# Side-chain substitutions in a nanobody against a C-type lysozyme inhibitor domain

The target was a C-type lysozyme inhibitor domain-containing protein from Paramagnetospirillum marisnigri.

Target sequence: MLGALAWPQSLAAATRNCTSDILLQCRKAGCEPPEELHSNLVIDYGRRSLTYCVGTACFEARLAVVKSQGEELIAFNGQRVQPGEPRFAGGLATIYQGGKSATVGRFEADGSASFSPMTCE

Starting nanobody, numbered sequentially along the chain: EVQLQASGGGLVQAGGSLRLSCAASRSTLRPLMSGWYRQAPGKQRELVASIMSNGSTYYPDSVKGRFAISRDNAENTVYLQMNSLKPEDTAVYYCNTIYSGGRNFWGQGTQVTVSS

Folding the sequences together gives this model.
Amino acid sequence: MLGALAWPQSLAAATRNCTSDILLQCRKAGCEPPEELHSNLVIDYGRRSLTYCVGTACFEARLAVVKSQGEELIAFNGQRVQPGEPRFAGGLATIYQGGKSATVGRFEADGSASFSPMTCE
Amino acid sequence: EVQLQASGGGLVQAGGSLRLSCAASRSTLRPLMSGWYRQAPGKQRELVASIMSNGSTYYPDSVKGRFAISRDNAENTVYLQMNSLKPEDTAVYYCNTIYSGGRNFWGQGTQVTVSS
Repeated sequence: MLGALAWPQSLAAATRNCTSDILLQCRKAGCEPPEELHSNLVIDYGRRSLTYCVGTACFEARLAVVKSQGEELIAFNGQRVQPGEPRFAGGLATIYQGGKSATVGRFEADGSASFSPMTCE
Repeated sequence: EVQLQASGGGLVQAGGSLRLSCAASRSTLRPLMSGWYRQAPGKQRELVASIMSNGSTYYPDSVKGRFAISRDNAENTVYLQMNSLKPEDTAVYYCNTIYSGGRNFWGQGTQVTVSS
């Protein structure tokens, strides 16, 4: 009989919040110097979704989490965008240093890539 | 279409306080993030506070501890409480909300002037 000893701590830790002030962006022609640009990553493990906002652009995505020895890899697909805007091709986020750090990267359909090293909590 | 209306600016003495409001028209769109930005003459616009739909907040070091962003979902309004104001906080303040689907709307600016 599994009693009430199974505690609800998983519900209380169902989200993770990460932020950054740095954006690295590369295109085929080269990479830009690091840009000071605030970003937010909110991961909802219970709903298997994330919200990623960088500057004044936000998107939502469904995610898959793959754990490896205390780190997390999070894959996410592109989201619906308004007509005429580039579609988000996809991205990855890593969660490391005991969940206190993250790095999020995304790739656009035009081949450009962007990354942000983040602090979580 | 969402309309954002910023208000609450004015003239205040250094060390004083102001509270800005950003009211959104009714909409079926779901907000993801709201923010306050400011722009002083001759300078680039800068973020001074943001709040995610889950309540997480952010402040740059220049205002951390003095400014507080909050949201009242029932009133569709985002607030910026500005305390311990300094002359360098003088700027036009703009609110912004990003909704599901990435739609992005800005309010009109409201002037904040802090006299020494």

All structures and binding effects were computed predictions, not measurements.

## The three CDR loops

The first mutant was M52->L + I98->V + N104->D. In CDR2, M52 lay against the target's N40, V42, T51 and C53; in CDR3, I98 covered target T56, A57 and C58, and N104 hydrogen-bonded to the T56 backbone. The result was a large predicted loss, with no reliable bound structure and no way to assign the blame. The starting design remained the template, the best design so far, which was replaced only when a mutant outranked it.

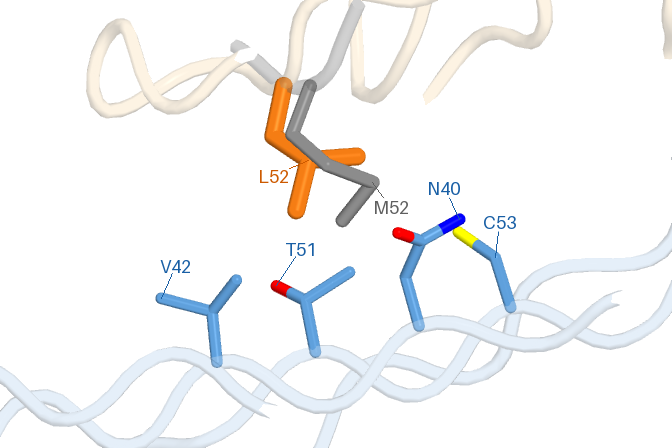
M52->L beside target N40, V42, T51 and C53, with the old side chain in gray, the new one in orange and target residues in blue. Here and below, any dashes link polar atoms that lie close in one sampled model; the text goes by what most predictions agree on, which may be fewer bonds.

L32->H + Y58->N + G101->H touched every CDR. L32 had rested on target T51, C58 and E60, Y58 had hydrogen-bonded to target D21 and leaned on H38, and G101 had no steady partner. This was a much poorer predicted binder that could not be placed with confidence. Trading leucine and tyrosine for more polar residues may have weakened the packing.

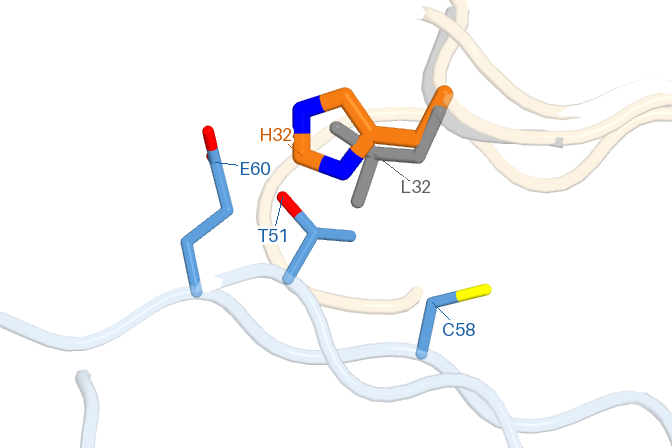
L32->H, laid onto the template's pose, near target T51, C58 and E60.

In N54->S + I98->Y + N104->D, the same CDR3 pair changed along with N54, which hydrogen-bonded to target N17 and touched V42. The mutant scored far below the template in the prediction, and its pose was uncertain. Tyrosine may have been too bulky, and aspartate cannot donate a hydrogen bond as asparagine does, but neither effect was isolated.

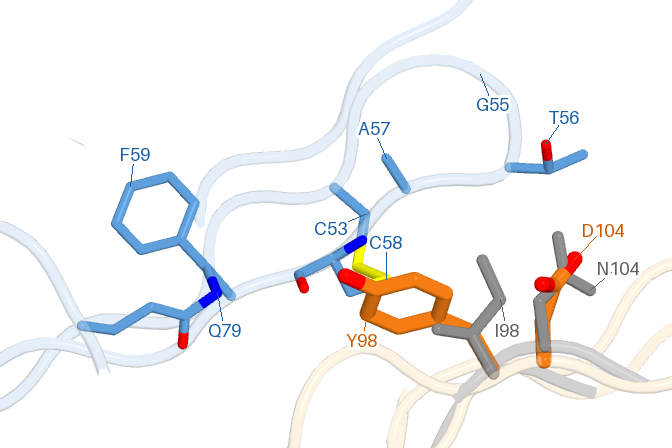
I98->Y + N104->D, laid onto the template's pose, near target C53, G55 to F59 and Q79.

R30->L + S100->Y + G101->T altered the free glycine and the polar partners of target E60: R30 in CDR1 formed a salt bridge with it, and S100 in CDR3 a hydrogen bond. A large predicted loss followed, without a dependable pose. The missing positive charge beside E60 was one plausible cause.

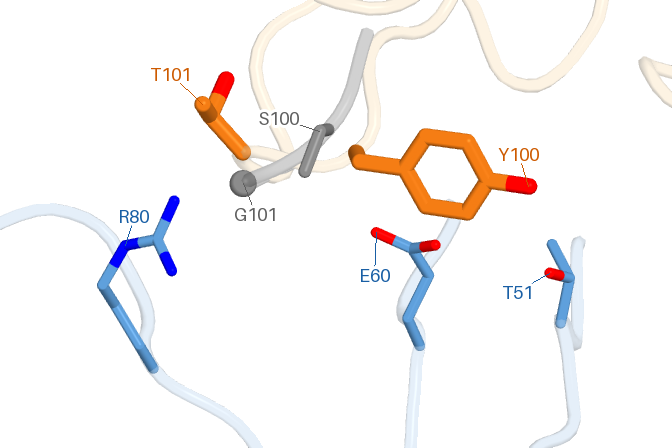
S100->Y + G101->T, laid onto the template's pose, near target T51, E60 and R80.

M33->P + I98->T + G101->I replaced the CDR1 methionine that touched target C53, along with the isoleucine over target T56 to C58 and the glycine. Predicted binding was far poorer, and no credible complex emerged. Proline and threonine offer less nonpolar surface, and proline may also have distorted CDR1.

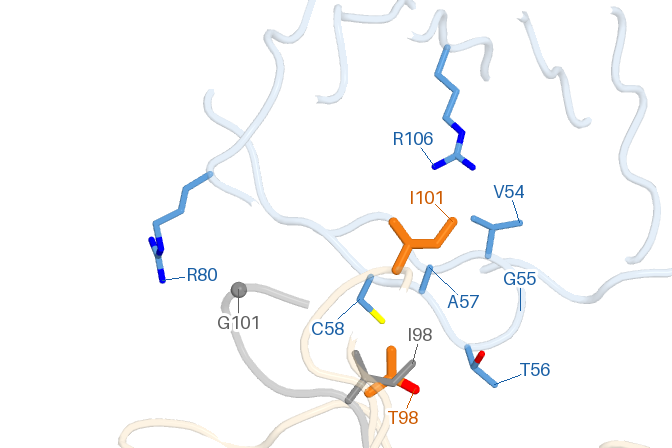
G101->I + I98->T, laid onto the template's pose, near target V54 to C58, R80 and R106.

S100->M + G101->I + R103->P was confined to CDR3, where, of these residues, only S100 had a steady contact, with target E60. It too was a much poorer predicted binder with an unresolved pose. Removing glycine and adding proline could have restricted the loop's shape.

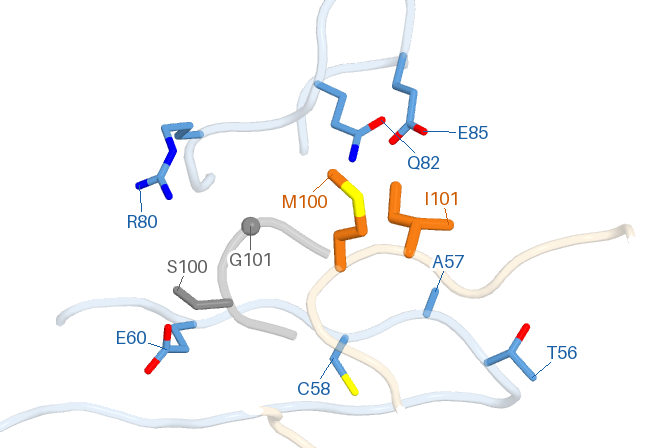
S100->M + G101->I, laid onto the template's pose, near target T56 to C58, E60, R80, Q82 and E85.

## The target strands around N17 and V42

S56->F replaced a CDR2 serine that hydrogen-bonded to target N17. It gave a predicted gain and became the template. The ring lay across target N17, T19 and E121, although I98 lost touch with target A57 and N104 lost its backbone hydrogen bond. Broad coverage apparently outweighed a small polar contact, a reminder that polar residues also present surfaces a ring can cover.

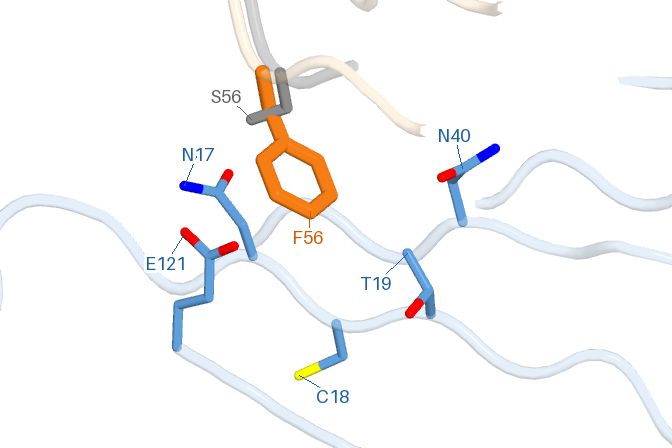
S56->F beside target N17, C18, T19, N40 and E121.

P31->V + M33->Y + S53->Y changed two CDR1 residues and one in CDR2, of which only M33 had a steady partner, target C53. This was a better predicted binder, and all three substitutions entered the template. Y33 reached target C53 and C58, Y53 covered target V42 and T51, and V31 made no lasting contact. The I98 and N104 contacts lost earlier also returned. The rings probably filled out the interface, though this mutant alone could not divide the credit.

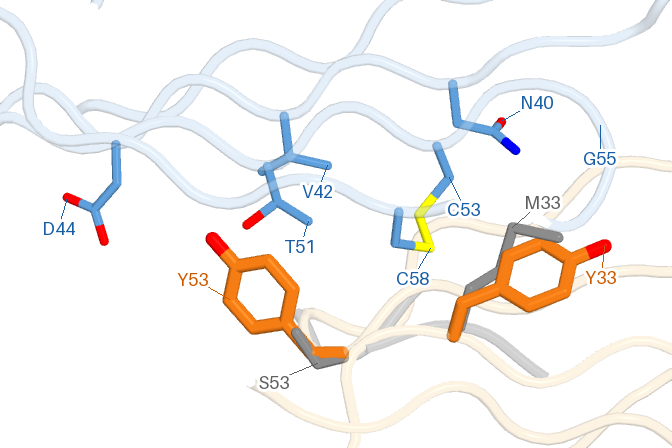
M33->Y + S53->Y beside target N40, V42, D44, T51, C53, G55 and C58.

## CDR2 and the residues around target E60

S100->G removed the CDR3 hydroxyl that bonded to target E60. Predicted binding was essentially unchanged, and the template kept serine. Glycine only grazed E60, suggesting that the hydrogen bond contributed little.

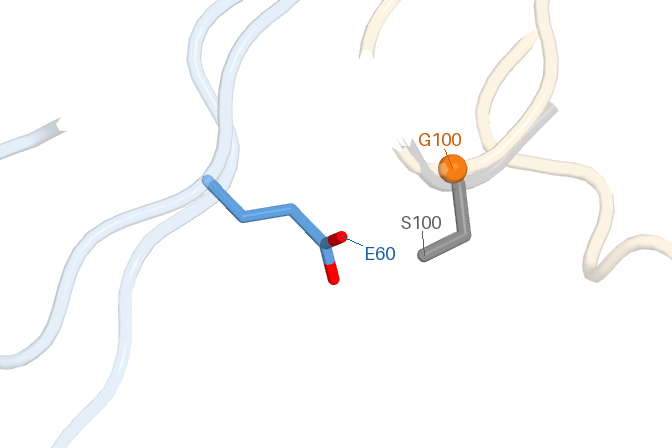
S100->G beside target E60.

Y53->S restored the original serine in place of the ring over target V42 and T51. The predicted loss was large. Serine held no steady contact, which indicated that Y53 mattered in its own right in this template, probably by covering the methyl groups of valine and threonine.

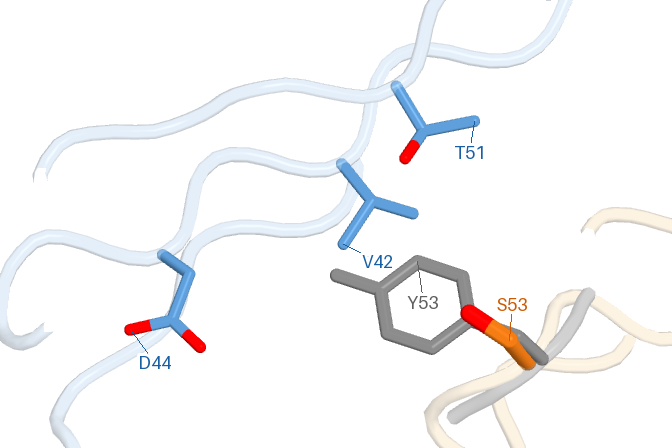
Y53->S beside target V42, D44 and T51.

R30->V + F56->L + N96->E changed the salt bridge to target E60, the ring that now spanned target N17, C18, T19 and E121, and a CDR3 residue that brushed target T56. The mutant scored far below the template, with no trustworthy predicted pose. The lost charge pair, the smaller side chain at 56 and the new acid could each have contributed.

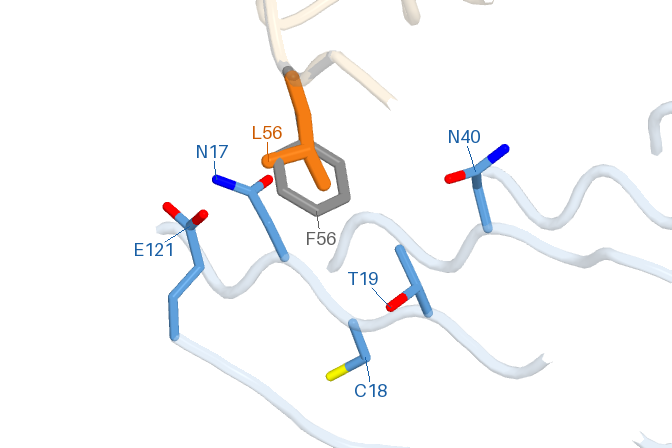
F56->L, laid onto the template's pose, near target N17, C18, T19, N40 and E121.

F56->M + Y58->F + S100->L replaced the same ring and the hydroxyl-bearing residues that bonded to target D21 and E60. It was a much poorer predicted binder. M56 touched target N17, T19 and N40 but not C18 or E121, and F58 kept target H38 without the D21 bond. L100 lay against target E60, while L32 lost its contact there. Since the hydroxyl at 100 had appeared dispensable, the likelier causes were the CDR2 changes or the bulk of leucine.

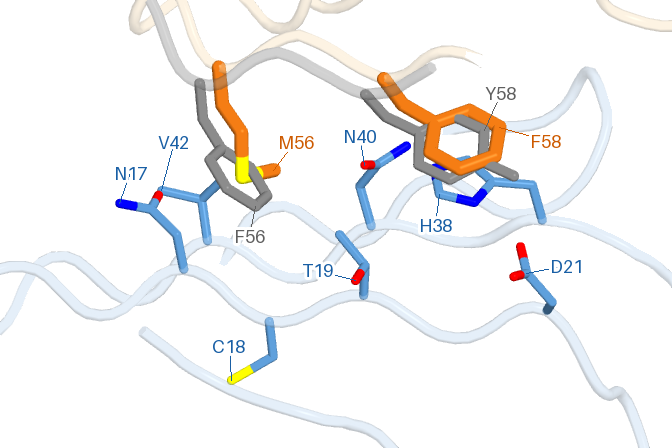
F56->M + Y58->F beside target N17, C18, T19, D21, H38, N40 and V42.

Y53->D put an acid where the ring met target V42 and T51, and produced a large predicted loss. Aspartate barely reached T51. Like serine, it was probably too short and polar to cover the patch, and nearby target D44 may have added repulsion.

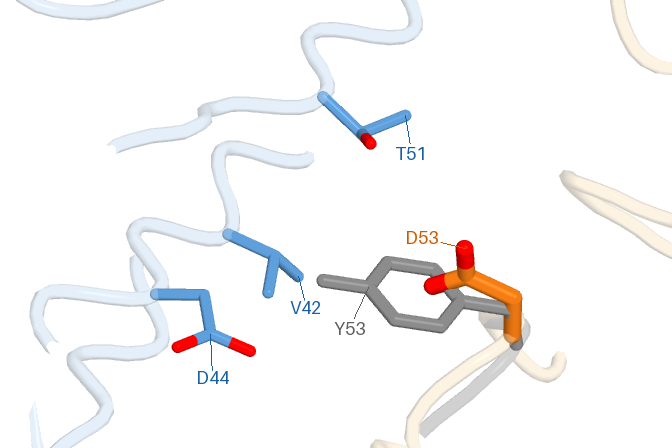
Y53->D beside target V42, D44 and T51.

N54->S, this time alone, shortened the CDR2 residue that bonded to target N17 and touched V42. It scored below the template in the prediction. Serine kept both interactions, so the contacts did not explain the loss.

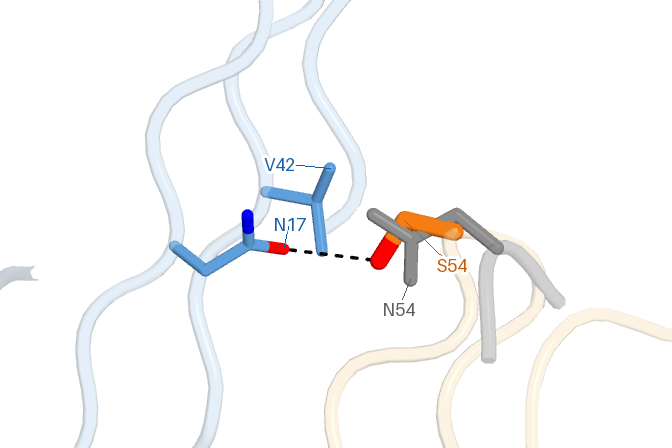
N54->S beside target N17 and V42.

## The target surface from V42 to Q82

G101->L added a side chain at a CDR3 position that only skimmed target E60. The prediction was neutral, and the substitution was not kept. Leucine made glancing contact with target E60, V81 and Q82, while S100 lost its hydrogen bond. The position evidently had room for bulk but little to gain from it.

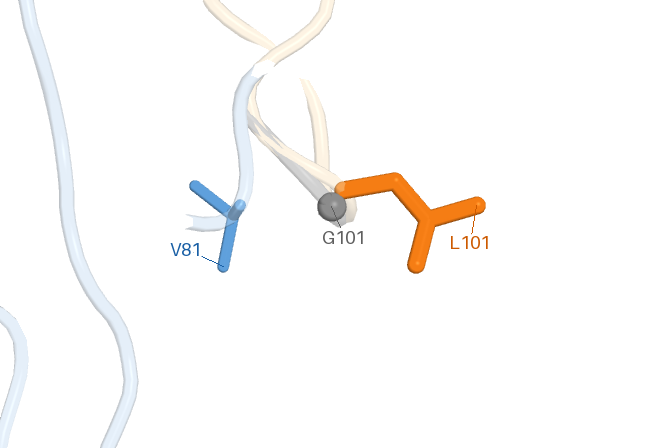
G101->L beside target V81.

R30->G + Y33->N + Y53->R replaced the partner of target E60, the ring on target C53 and C58, and the ring on target V42 and T51. Predicted binding fell sharply, and no convincing pose was found. The other changes at 53 suggested that losing that tyrosine could have sufficed, leaving the roles of R30 and Y33 unresolved.

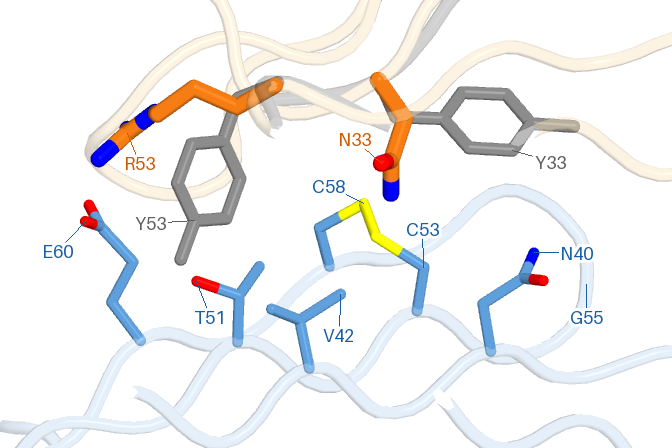
Y33->N + Y53->R, laid onto the template's pose, near target N40, V42, T51, C53, G55, C58 and E60.

S100->N exchanged the serine bonded to target E60 for an amide. It scored about level with the template in the prediction and was not adopted. Asparagine hardly touched E60, again implying that this hydrogen bond was optional.

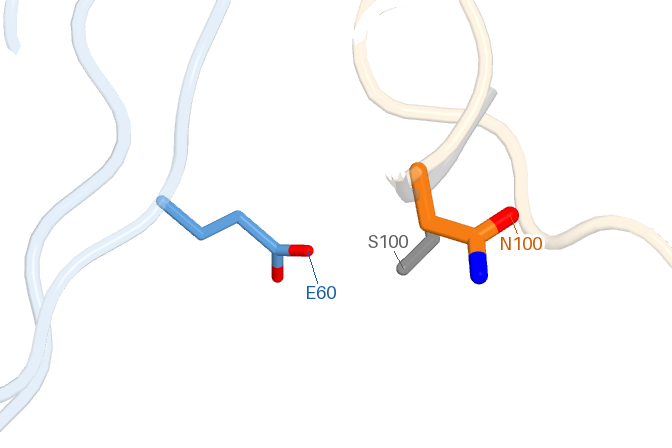
S100->N beside target E60.

I98->V trimmed a methylene from the CDR3 residue over target T56, A57 and C58. There was no appreciable predicted change, so isoleucine stayed. Valine lost A57 but kept the rest, and the binder's N96 and N104 made new contacts with T56 that may have compensated. This pointed to M52->L or N104->D as the problem in the first mutant, although the template had since changed.

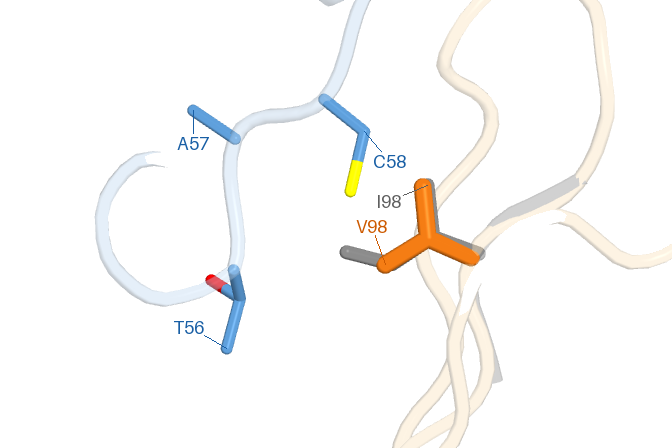
I98->V beside target T56, A57 and C58.

Y53->K placed a flexible, positive side chain at the site over target V42 and T51. It was a far poorer predicted binder and had no reliable pose. With serine and both charges disfavored, the patch appeared to need the broad face of a ring more than a partner for target D44.

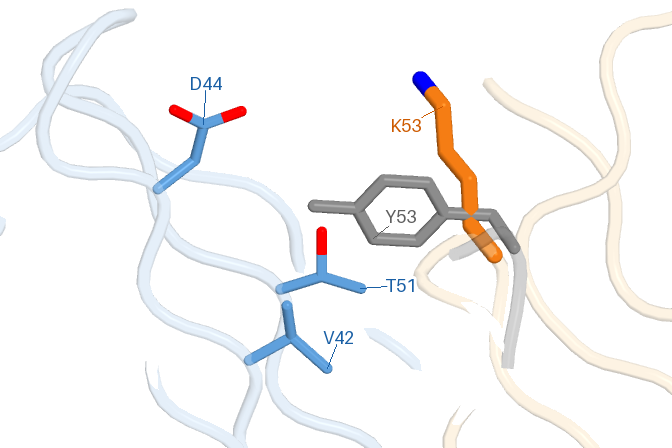
Y53->K, laid onto the template's pose, near target V42, D44 and T51.

## The interface as a whole

The best design carried P31->V + M33->Y + S53->Y + S56->F. It was a far better predicted binder than the starting nanobody, although confidence in its modelled interface was only moderate.

Final sequence: EVQLQASGGGLVQAGGSLRLSCAASRSTLRVLYSGWYRQAPGKQRELVASIMYNGFTYYPDSVKGRFAISRDNAENTVYLQMNSLKPEDTAVYYCNTIYSGGRNFWGQGTQVTVSS

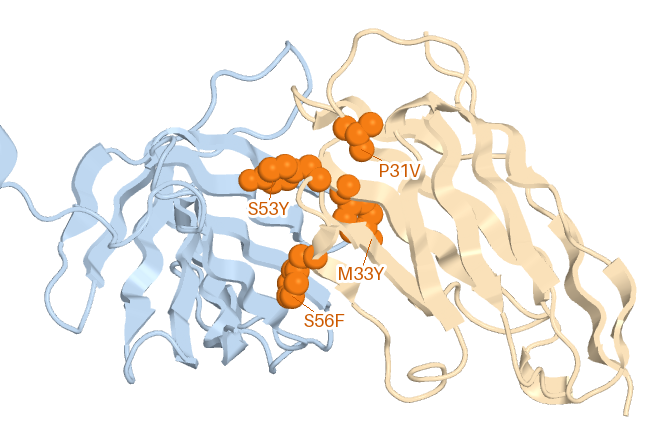
The final complex, with the target in pale blue, the binder in pale orange and side chains that differ from the start as orange spheres.

The predictions favored aromatic side chains in CDR2 lying across the target's strands. The clearest cases were tyrosine at 53, over target V42 and T51, and phenylalanine at 56, over target N17 to T19 and E121. Asparagine was preferred to serine at 54, and either isoleucine or valine suited position 98, over target T56 and C58.

Other binder residues supported the modelled interface but were never changed alone: R30 and L32 at target E60, Y33 at target C53 and C58, M52 at target N40, V42, T51 and C53, Y58 at target D21 and H38, and N104 at the target T56 backbone. Framework L47 and W106, on target H38 and T56 respectively, went untested. Position 100 tolerated glycine or asparagine, and 101 tolerated leucine, without predicted benefit.

The predictions argued against small polar or charged residues at 53, against returning to serine at 56, and against replacing several established contacts at once.